# Mutations in a nanobody designed against a DUF4404 family protein

The target is a DUF4404 family protein, or possibly one domain of it, from the Bacteroidota/Chlorobiota group. The binder is a 114-residue nanobody, numbered sequentially along its chain.

Target sequence: MKNTLQEIKDKLTLENAINEDKKRELLALLEELEGEMGIAGSGDEMRNISSQVKRSTEEVIKEEKDPDLIEKVLGDLKDSVTEFEVSHPKLFEKVNNISAMLASMGI

Starting nanobody: QVQLVESGGGLVQAGGSLRLSCAASGSISGAFYMGWYRQAPGKQRELVAAILGSGFIDYADSVKGRFTLSRDNAKNTVYLQMNSLKPEDTAVYYCNVFGDGFYWGQGTQVTVSS

The site is largely helical. On the target, A100, M101, A103, L74 and I107 offer nonpolar surface, alongside polar N96, N97, S99 and S104 and charged K22, E25, E71 and K78.

All structures and binding changes described here are computational predictions, not experimental observations. Each mutant is compared with its parent, the best design up to that point. Mutations always refer to the binder.

## F32Y and F102Y

The model says that F32Y with F102Y weakens the interface. In the parent, F32 in CDR1 lies against target K78 and N96, and F102 in CDR3 against target E71, L74, A103 and I107. The mutant has no reliable pose. A hydroxyl may be costly in the mostly nonpolar surroundings of F102, but the two effects cannot be separated.

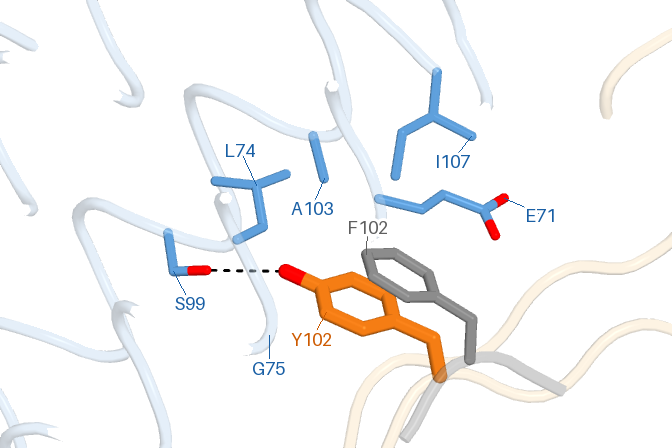
F102Y near target E71, L74, A103 and I107, with the old side chain gray, the new one orange and target residues blue. The close-ups each come from a single predicted structure, whose polar contacts are dashed; a bond that most other predictions lack is treated as absent in the text.

## Y33W, S54M, F56W and F102W

If the binder takes on Y33W, S54M, F56W and F102W, its engagement will likely be impaired. Y33 in CDR1 rests on target A100 and S104. In CDR2, S54 grazes target E25 and N97, while F56 covers target K22, E25 and M101. Enlarging these and F102 together may crowd the interface, although the mutant's placement is uncertain.

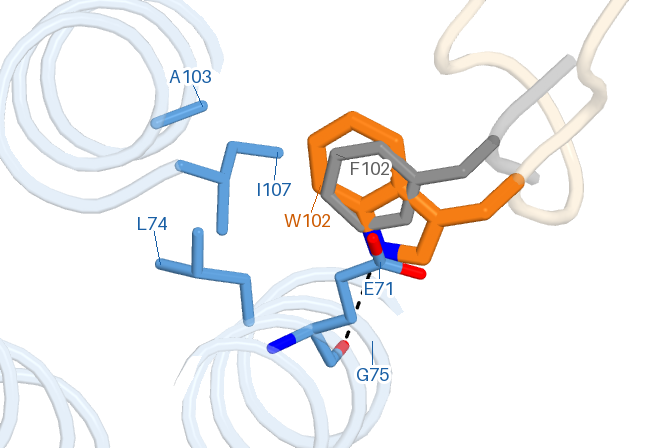
F102W with target E71, L74, A103 and I107.

## F98W

Predicted affinity following F98W turns out lower. F98 in CDR3 contacts target S99, and the tryptophan mutant cannot be docked with confidence. The larger ring may not fit among the parent's other side chains.

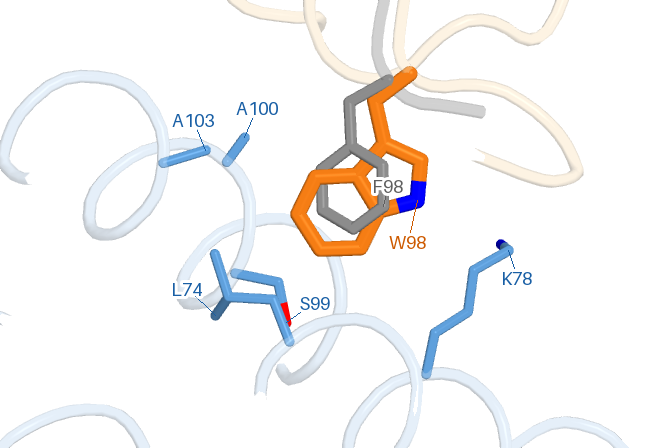
F98W with target L74, K78, S99, A100 and A103.

## F32L, Y33F, F98V and F102G

For F32L, Y33F, F98V and F102G together, modelled binding deteriorates. Every change trims an aromatic contact residue, and glycine removes the ring that lies on target L74, A103 and I107. Lost packing is a plausible cause, but no dependable pose emerges and no single mutation can be blamed.

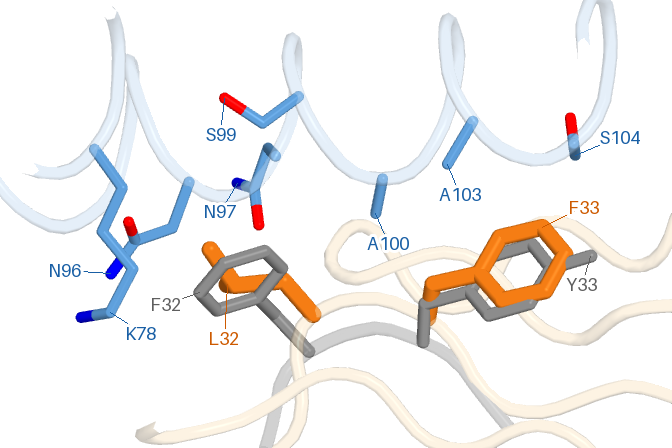
F32L and Y33F, laid onto the parent's pose, with target K78, N96, A100 and S104.

## F32N

With F32N, the binder likely ranks alongside the parent. The ring's packing on target K78 and N96 gives way to hydrogen bonds with target K78, S99 and the N96 backbone, plus packing on N96 and A100. In the framework, binder R45 gains a salt bridge to target E71, and binder W104 meets target I107. These contacts apparently compensate for the ring without surpassing it, and the parent is retained.

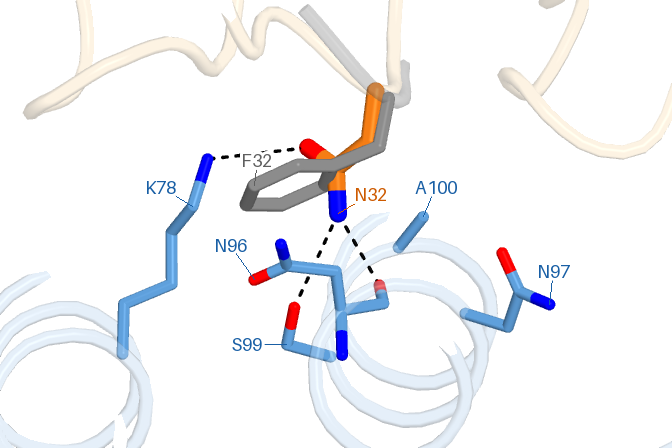
F32N with target K78, N96, S99 and A100.

## S54A and D100E

The model says that S54A with D100E leaves interface strength about the same. Both positions are peripheral: A54 still brushes target N97, and E100 in CDR3, like the aspartate, scarcely reaches target K78. Binder W104 gains packing on target E71 and I107, while binder F56 loses it on target E25 and binder D58 on target K22. The changes seem to cancel, and neither mutation is kept.

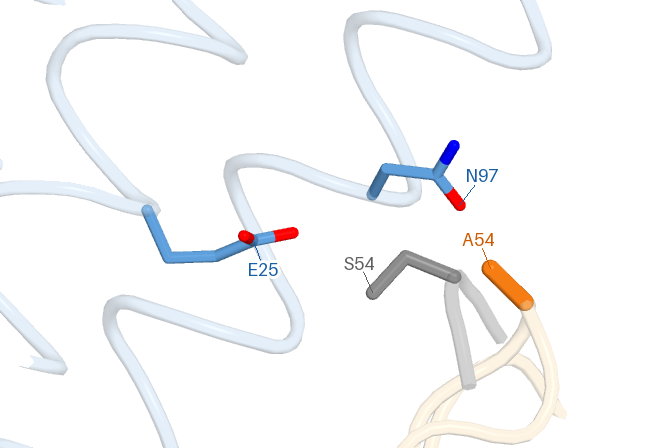
S54A with target E25 and N97.

## Y33W and F98N

If the binder takes on Y33W and F98N, its engagement will likely suffer. The pair adds bulk over target A100 and S104 and replaces the ring on target S99 with a small amide. Either could disturb packing, and the predicted complex is too uncertain to say which.

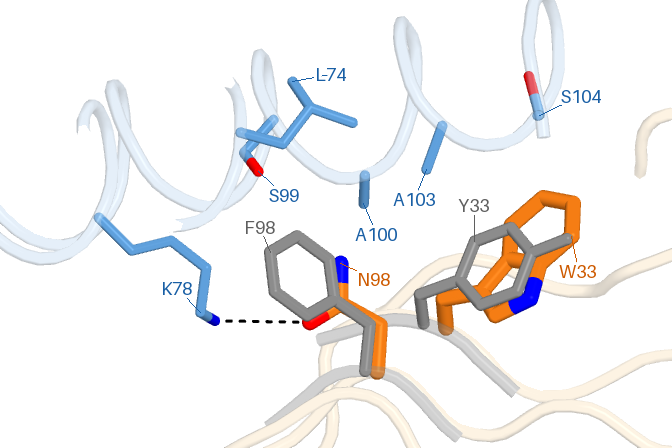
F98N and Y33W with target L74, S99, A100 and S104.

## L52S, S54P, F98W and G99Y

Computed affinity following L52S, S54P, F98W and G99Y is lower. L52 in CDR2 sits on target A100 and M101, a hydrophobic contact that serine would poorly replace. Proline constrains the same loop, and CDR3 gains bulk at 98 and at G99, which only skims target K78. Without a trustworthy pose, these remain possible causes.

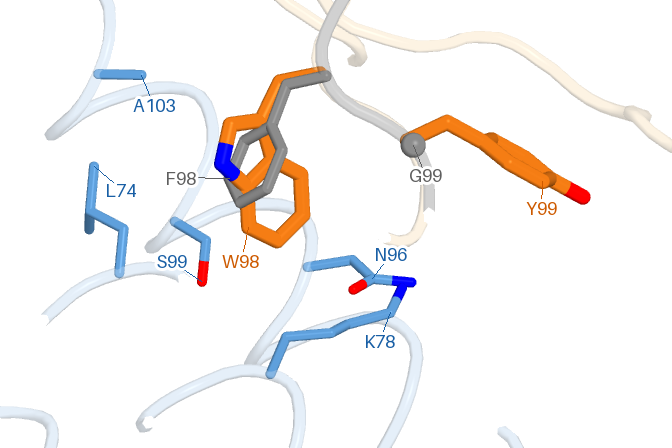
F98W and G99Y with target L74, K78, S99 and A103.

## D100E and F102Y

For D100E with F102Y, predicted binding declines relative to the parent, and the pose is unresolved. D100E was tolerated alongside S54A, so suspicion falls on the tyrosine. Its hydroxyl may be poorly accommodated near target L74, A103 and I107.

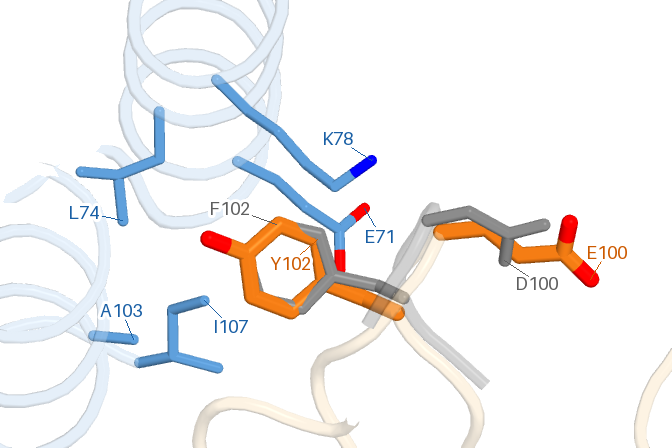
F102Y and D100E with target E71, L74, K78 and I107.

## F32Y, Y33Q, F56R and D58N

With F32Y, Y33Q, F56R and D58N, the binder likely ranks below the parent. D58 in CDR2 forms a salt bridge with target K22 and a hydrogen bond with target S104. The mutant neutralizes that charge, puts a positive one near K22, and gives up the rings at 33 and 56. It has no settled pose, and the cause is unassigned.

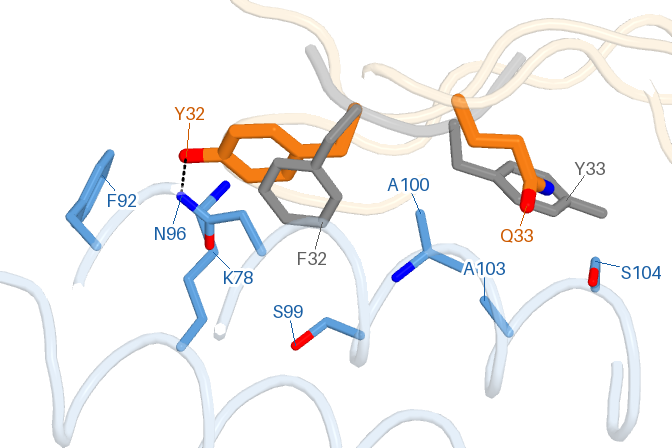
F32Y and Y33Q with target K78, N96, A100 and S104.

## F56N and F102K

The model says that F56N with F102K weakens the interface, leaving no well-defined complex. The original rings cover target M101 and the L74, A103 and I107 patch, respectively. An amide and a charged amine probably suit these nonpolar surfaces less well.

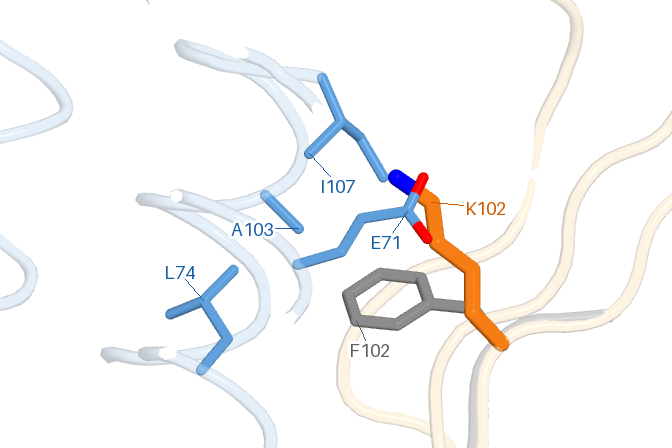
F102K, laid onto the parent's pose, with target E71, L74, A103 and I107.

## F32L

If the binder takes on F32L alone, its engagement will likely be enhanced. Leucine keeps the contacts with target K78 and N96, while binder Y33 loses packing on target A100 and binder F56 on target E25. The contacts do not explain the gain, though a smaller nonpolar side chain may fit more easily against the lysine's aliphatic stem. This mutant becomes the parent.

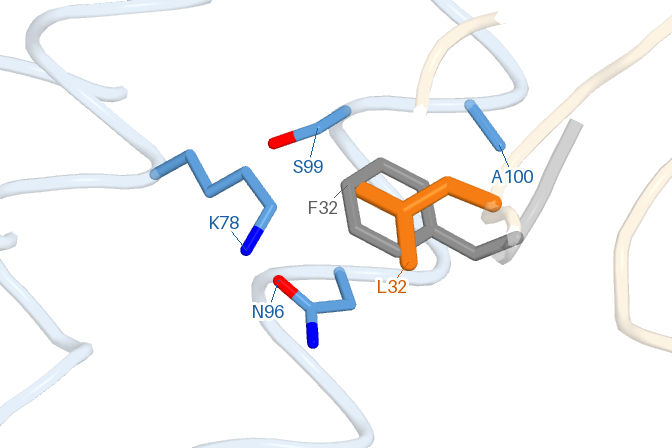
F32L with target K78, N96, S99 and A100.

## L32R and D58Y

Predicted affinity following L32R and D58Y is much lower, and the binder cannot be placed reliably. Arginine brings a positive charge toward target K78, while tyrosine removes the charge paired with target K22. Both could contribute.

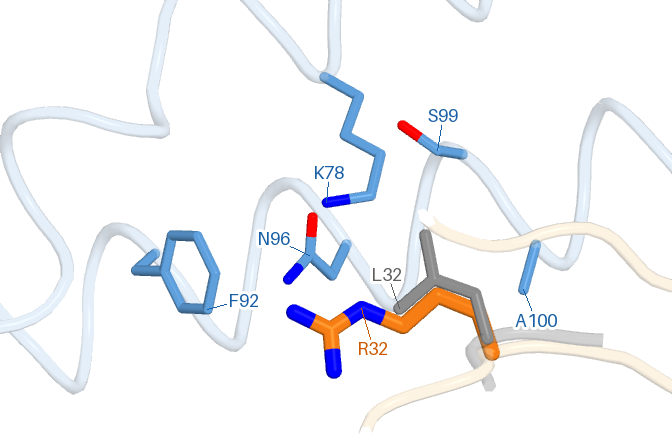
L32R, laid onto the parent's pose, with target K78, N96, S99 and A100.

## M34L and G53N

For M34L with G53N, modelled binding improves. Position 34 in CDR1 has no persistent target contact before or after. In CDR2, G53 also has none, but N53 forms a hydrogen bond with target N97, a natural pairing of amides. That bond is a plausible source of the gain, although an indirect effect of L34 is not excluded. Both mutations pass into the new parent.

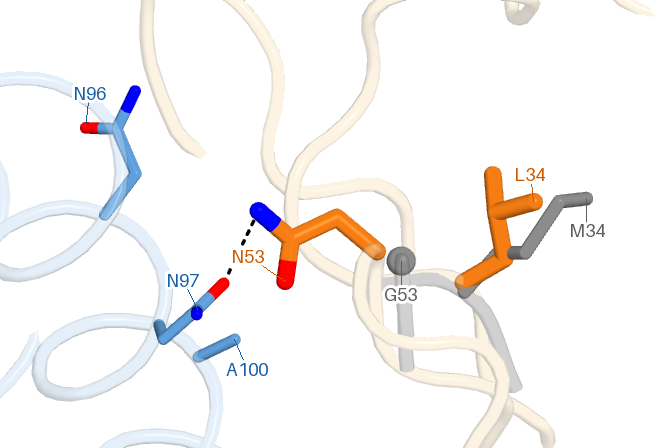
G53N and M34L with target N96, N97 and A100.

## D58Y and G99R

With D58Y and G99R, the binder likely ranks below the parent. Y58 packs against target K22 in place of the salt bridge, and R99 remains only marginally in contact with target K78. Framework L47 gains packing on target S104. The loss may reflect a missing polar partner for K22, or like charges near K78.

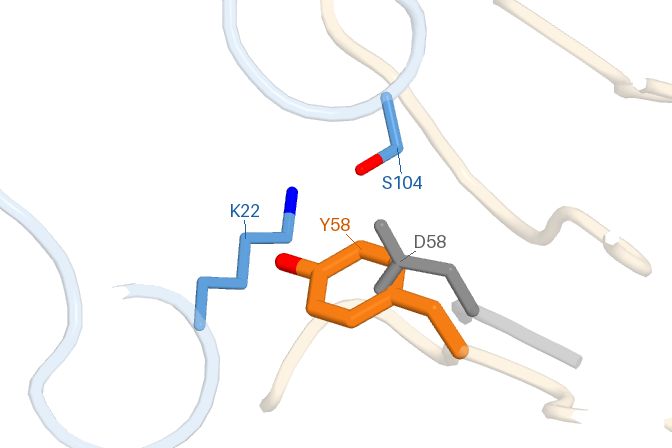
D58Y with target K22 and S104.

## L32N, Y33F, I57T and F98L

The model says that L32N, Y33F, I57T and F98L greatly weaken the interface. In this parent, Y33 lies on target A103 and S104, F98 spans target L74, K78 and S99, and I57 in CDR2 makes no lasting contact. Reduced nonpolar contact at 32 and 98 may matter, but the mutant's pose is too doubtful to confirm it.

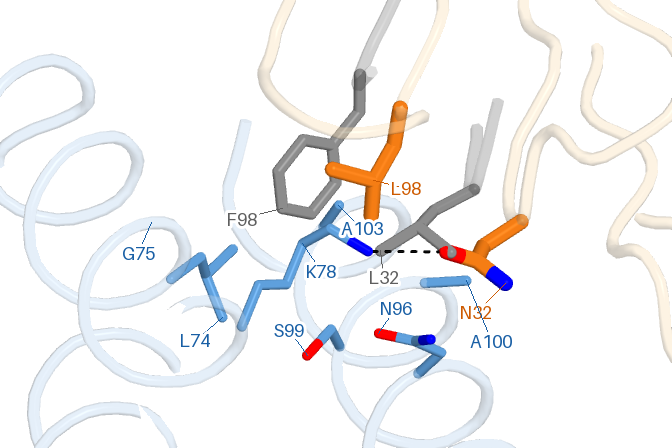
F98L and L32N with target L74, K78, N96 and S99.

## L32M and F102W

If the binder takes on L32M and F102W, its engagement will likely be severely impaired. Both remain hydrophobic, so shape is the likelier problem: methionine is longer beside target K78 and N96, and tryptophan is broader against target L74, A103 and I107. No credible pose distinguishes their effects.

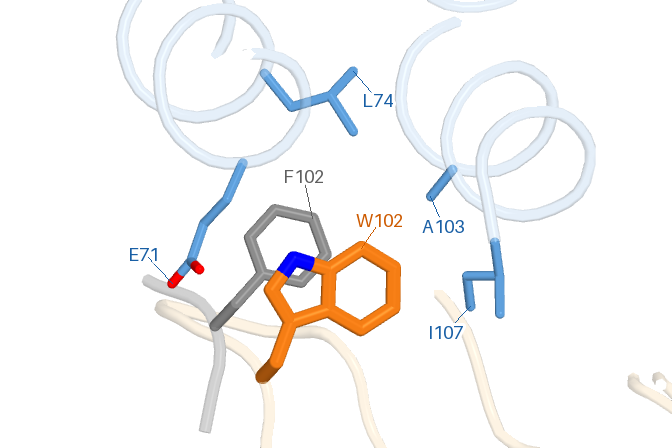
F102W with target E71, L74, A103 and I107.

## N53E and D58E

Computed affinity following N53E and D58E falls sharply, with no clear binding geometry. E53 lacks the amide that bonds to target N97 and adds charge there. E58 keeps its charge but lengthens the side chain paired with target K22. Either may disrupt the polar contacts of CDR2.

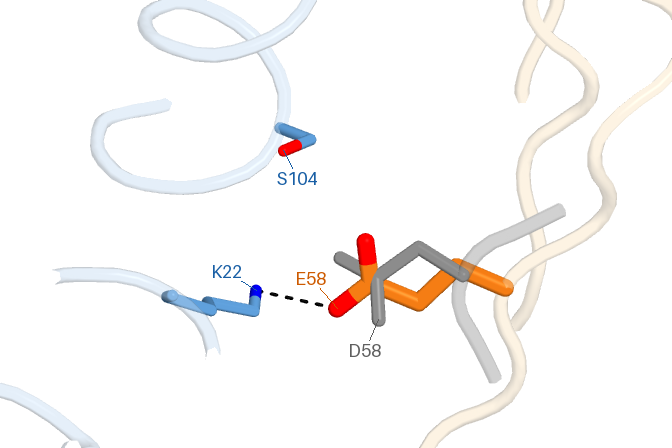
D58E with target K22 and S104.

## Y33A, S54T, D58N and F98W

For Y33A, S54T, D58N and F98W together, predicted binding improves greatly, and all four are kept. A33 gives up the tyrosine's packing on target A103 and S104 and just brushes target A100. W98 retains target L74, K78 and S99 and extends onto A100 and A103, while binder F102 loses L74. Because F98W alone was unfavorable in the starting design, a reasonable inference is that alanine makes room for the larger ring.

T54 now packs against target N97. N58 trades the salt bridge for packing on target K22 and hydrogen bonds to target K22 and S104. Nearby, the binder's Y59 forms a backbone hydrogen bond with target K22, its D61 bonds to target N19, and its K64 forms a salt bridge with target D21. The gain cannot be credited to any one mutation.

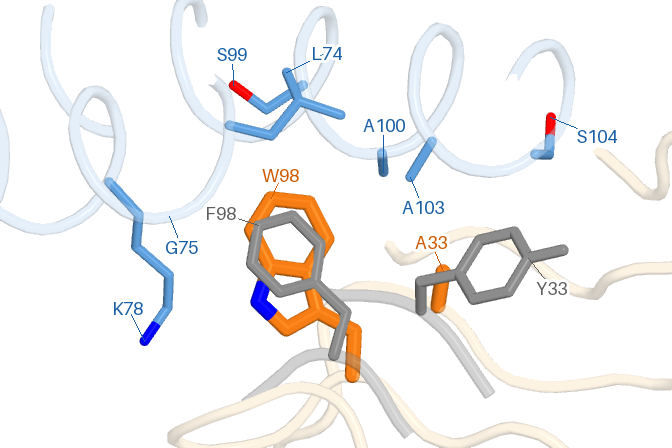
F98W and Y33A with target L74, K78, S99, A100, A103 and S104.

## The final design

This last mutant is the best overall. It carries F32L, Y33A, M34L, G53N, S54T, D58N and F98W, and is predicted to bind far better than the start, with a confidently modelled interface.

Final nanobody: QVQLVESGGGLVQAGGSLRLSCAASGSISGALALGWYRQAPGKQRELVAAILNTGFINYADSVKGRFTLSRDNAKNTVYLQMNSLKPEDTAVYYCNVWGDGFYWGQGTQVTVSS

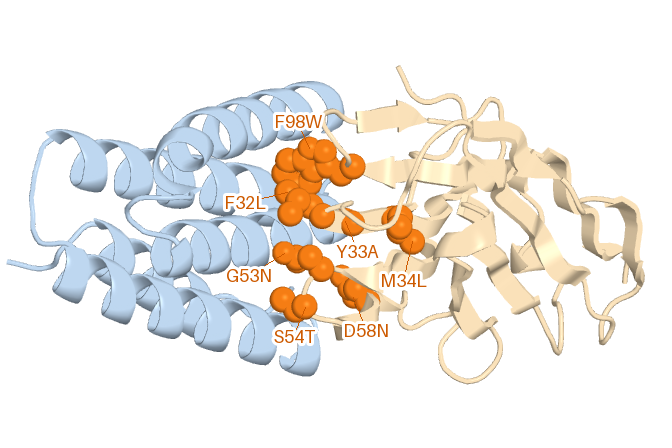
The final complex, with the target pale blue, the binder pale orange and side chains that differ from the start as orange spheres.

## What the target wants from a binder

The predictions favor fitted hydrophobic packing along the target surface from L74 to I107. Binder W98 covers target A100 and A103, apparently helped by a small residue at 33, while binder L52 and F56 cover target M101. Binder F102, Y37 and W104 meet target I107, whose backbone bonds to binder R45. Against target K78 and N96, leucine at 32 is preferred to phenylalanine, whereas asparagine only matches the ring.

At the polar margin, the predictions favor neutral hydrogen-bonding residues: binder N53 and T54 at target N97, and binder N58 at target K22 and S104, though each arrived with other mutations. The salt bridge to K22 is dispensable in that setting, and binder D61 and K64 extend the interface to target N19 and D21.

The predictions disfavor tryptophan at 98 while Y33 remains. Every mutant that replaces L52, F56 or F102, puts tyrosine at 58, or brings arginine near target K78 also ranks lower. These all combine several mutations, so they are cautions rather than isolated effects.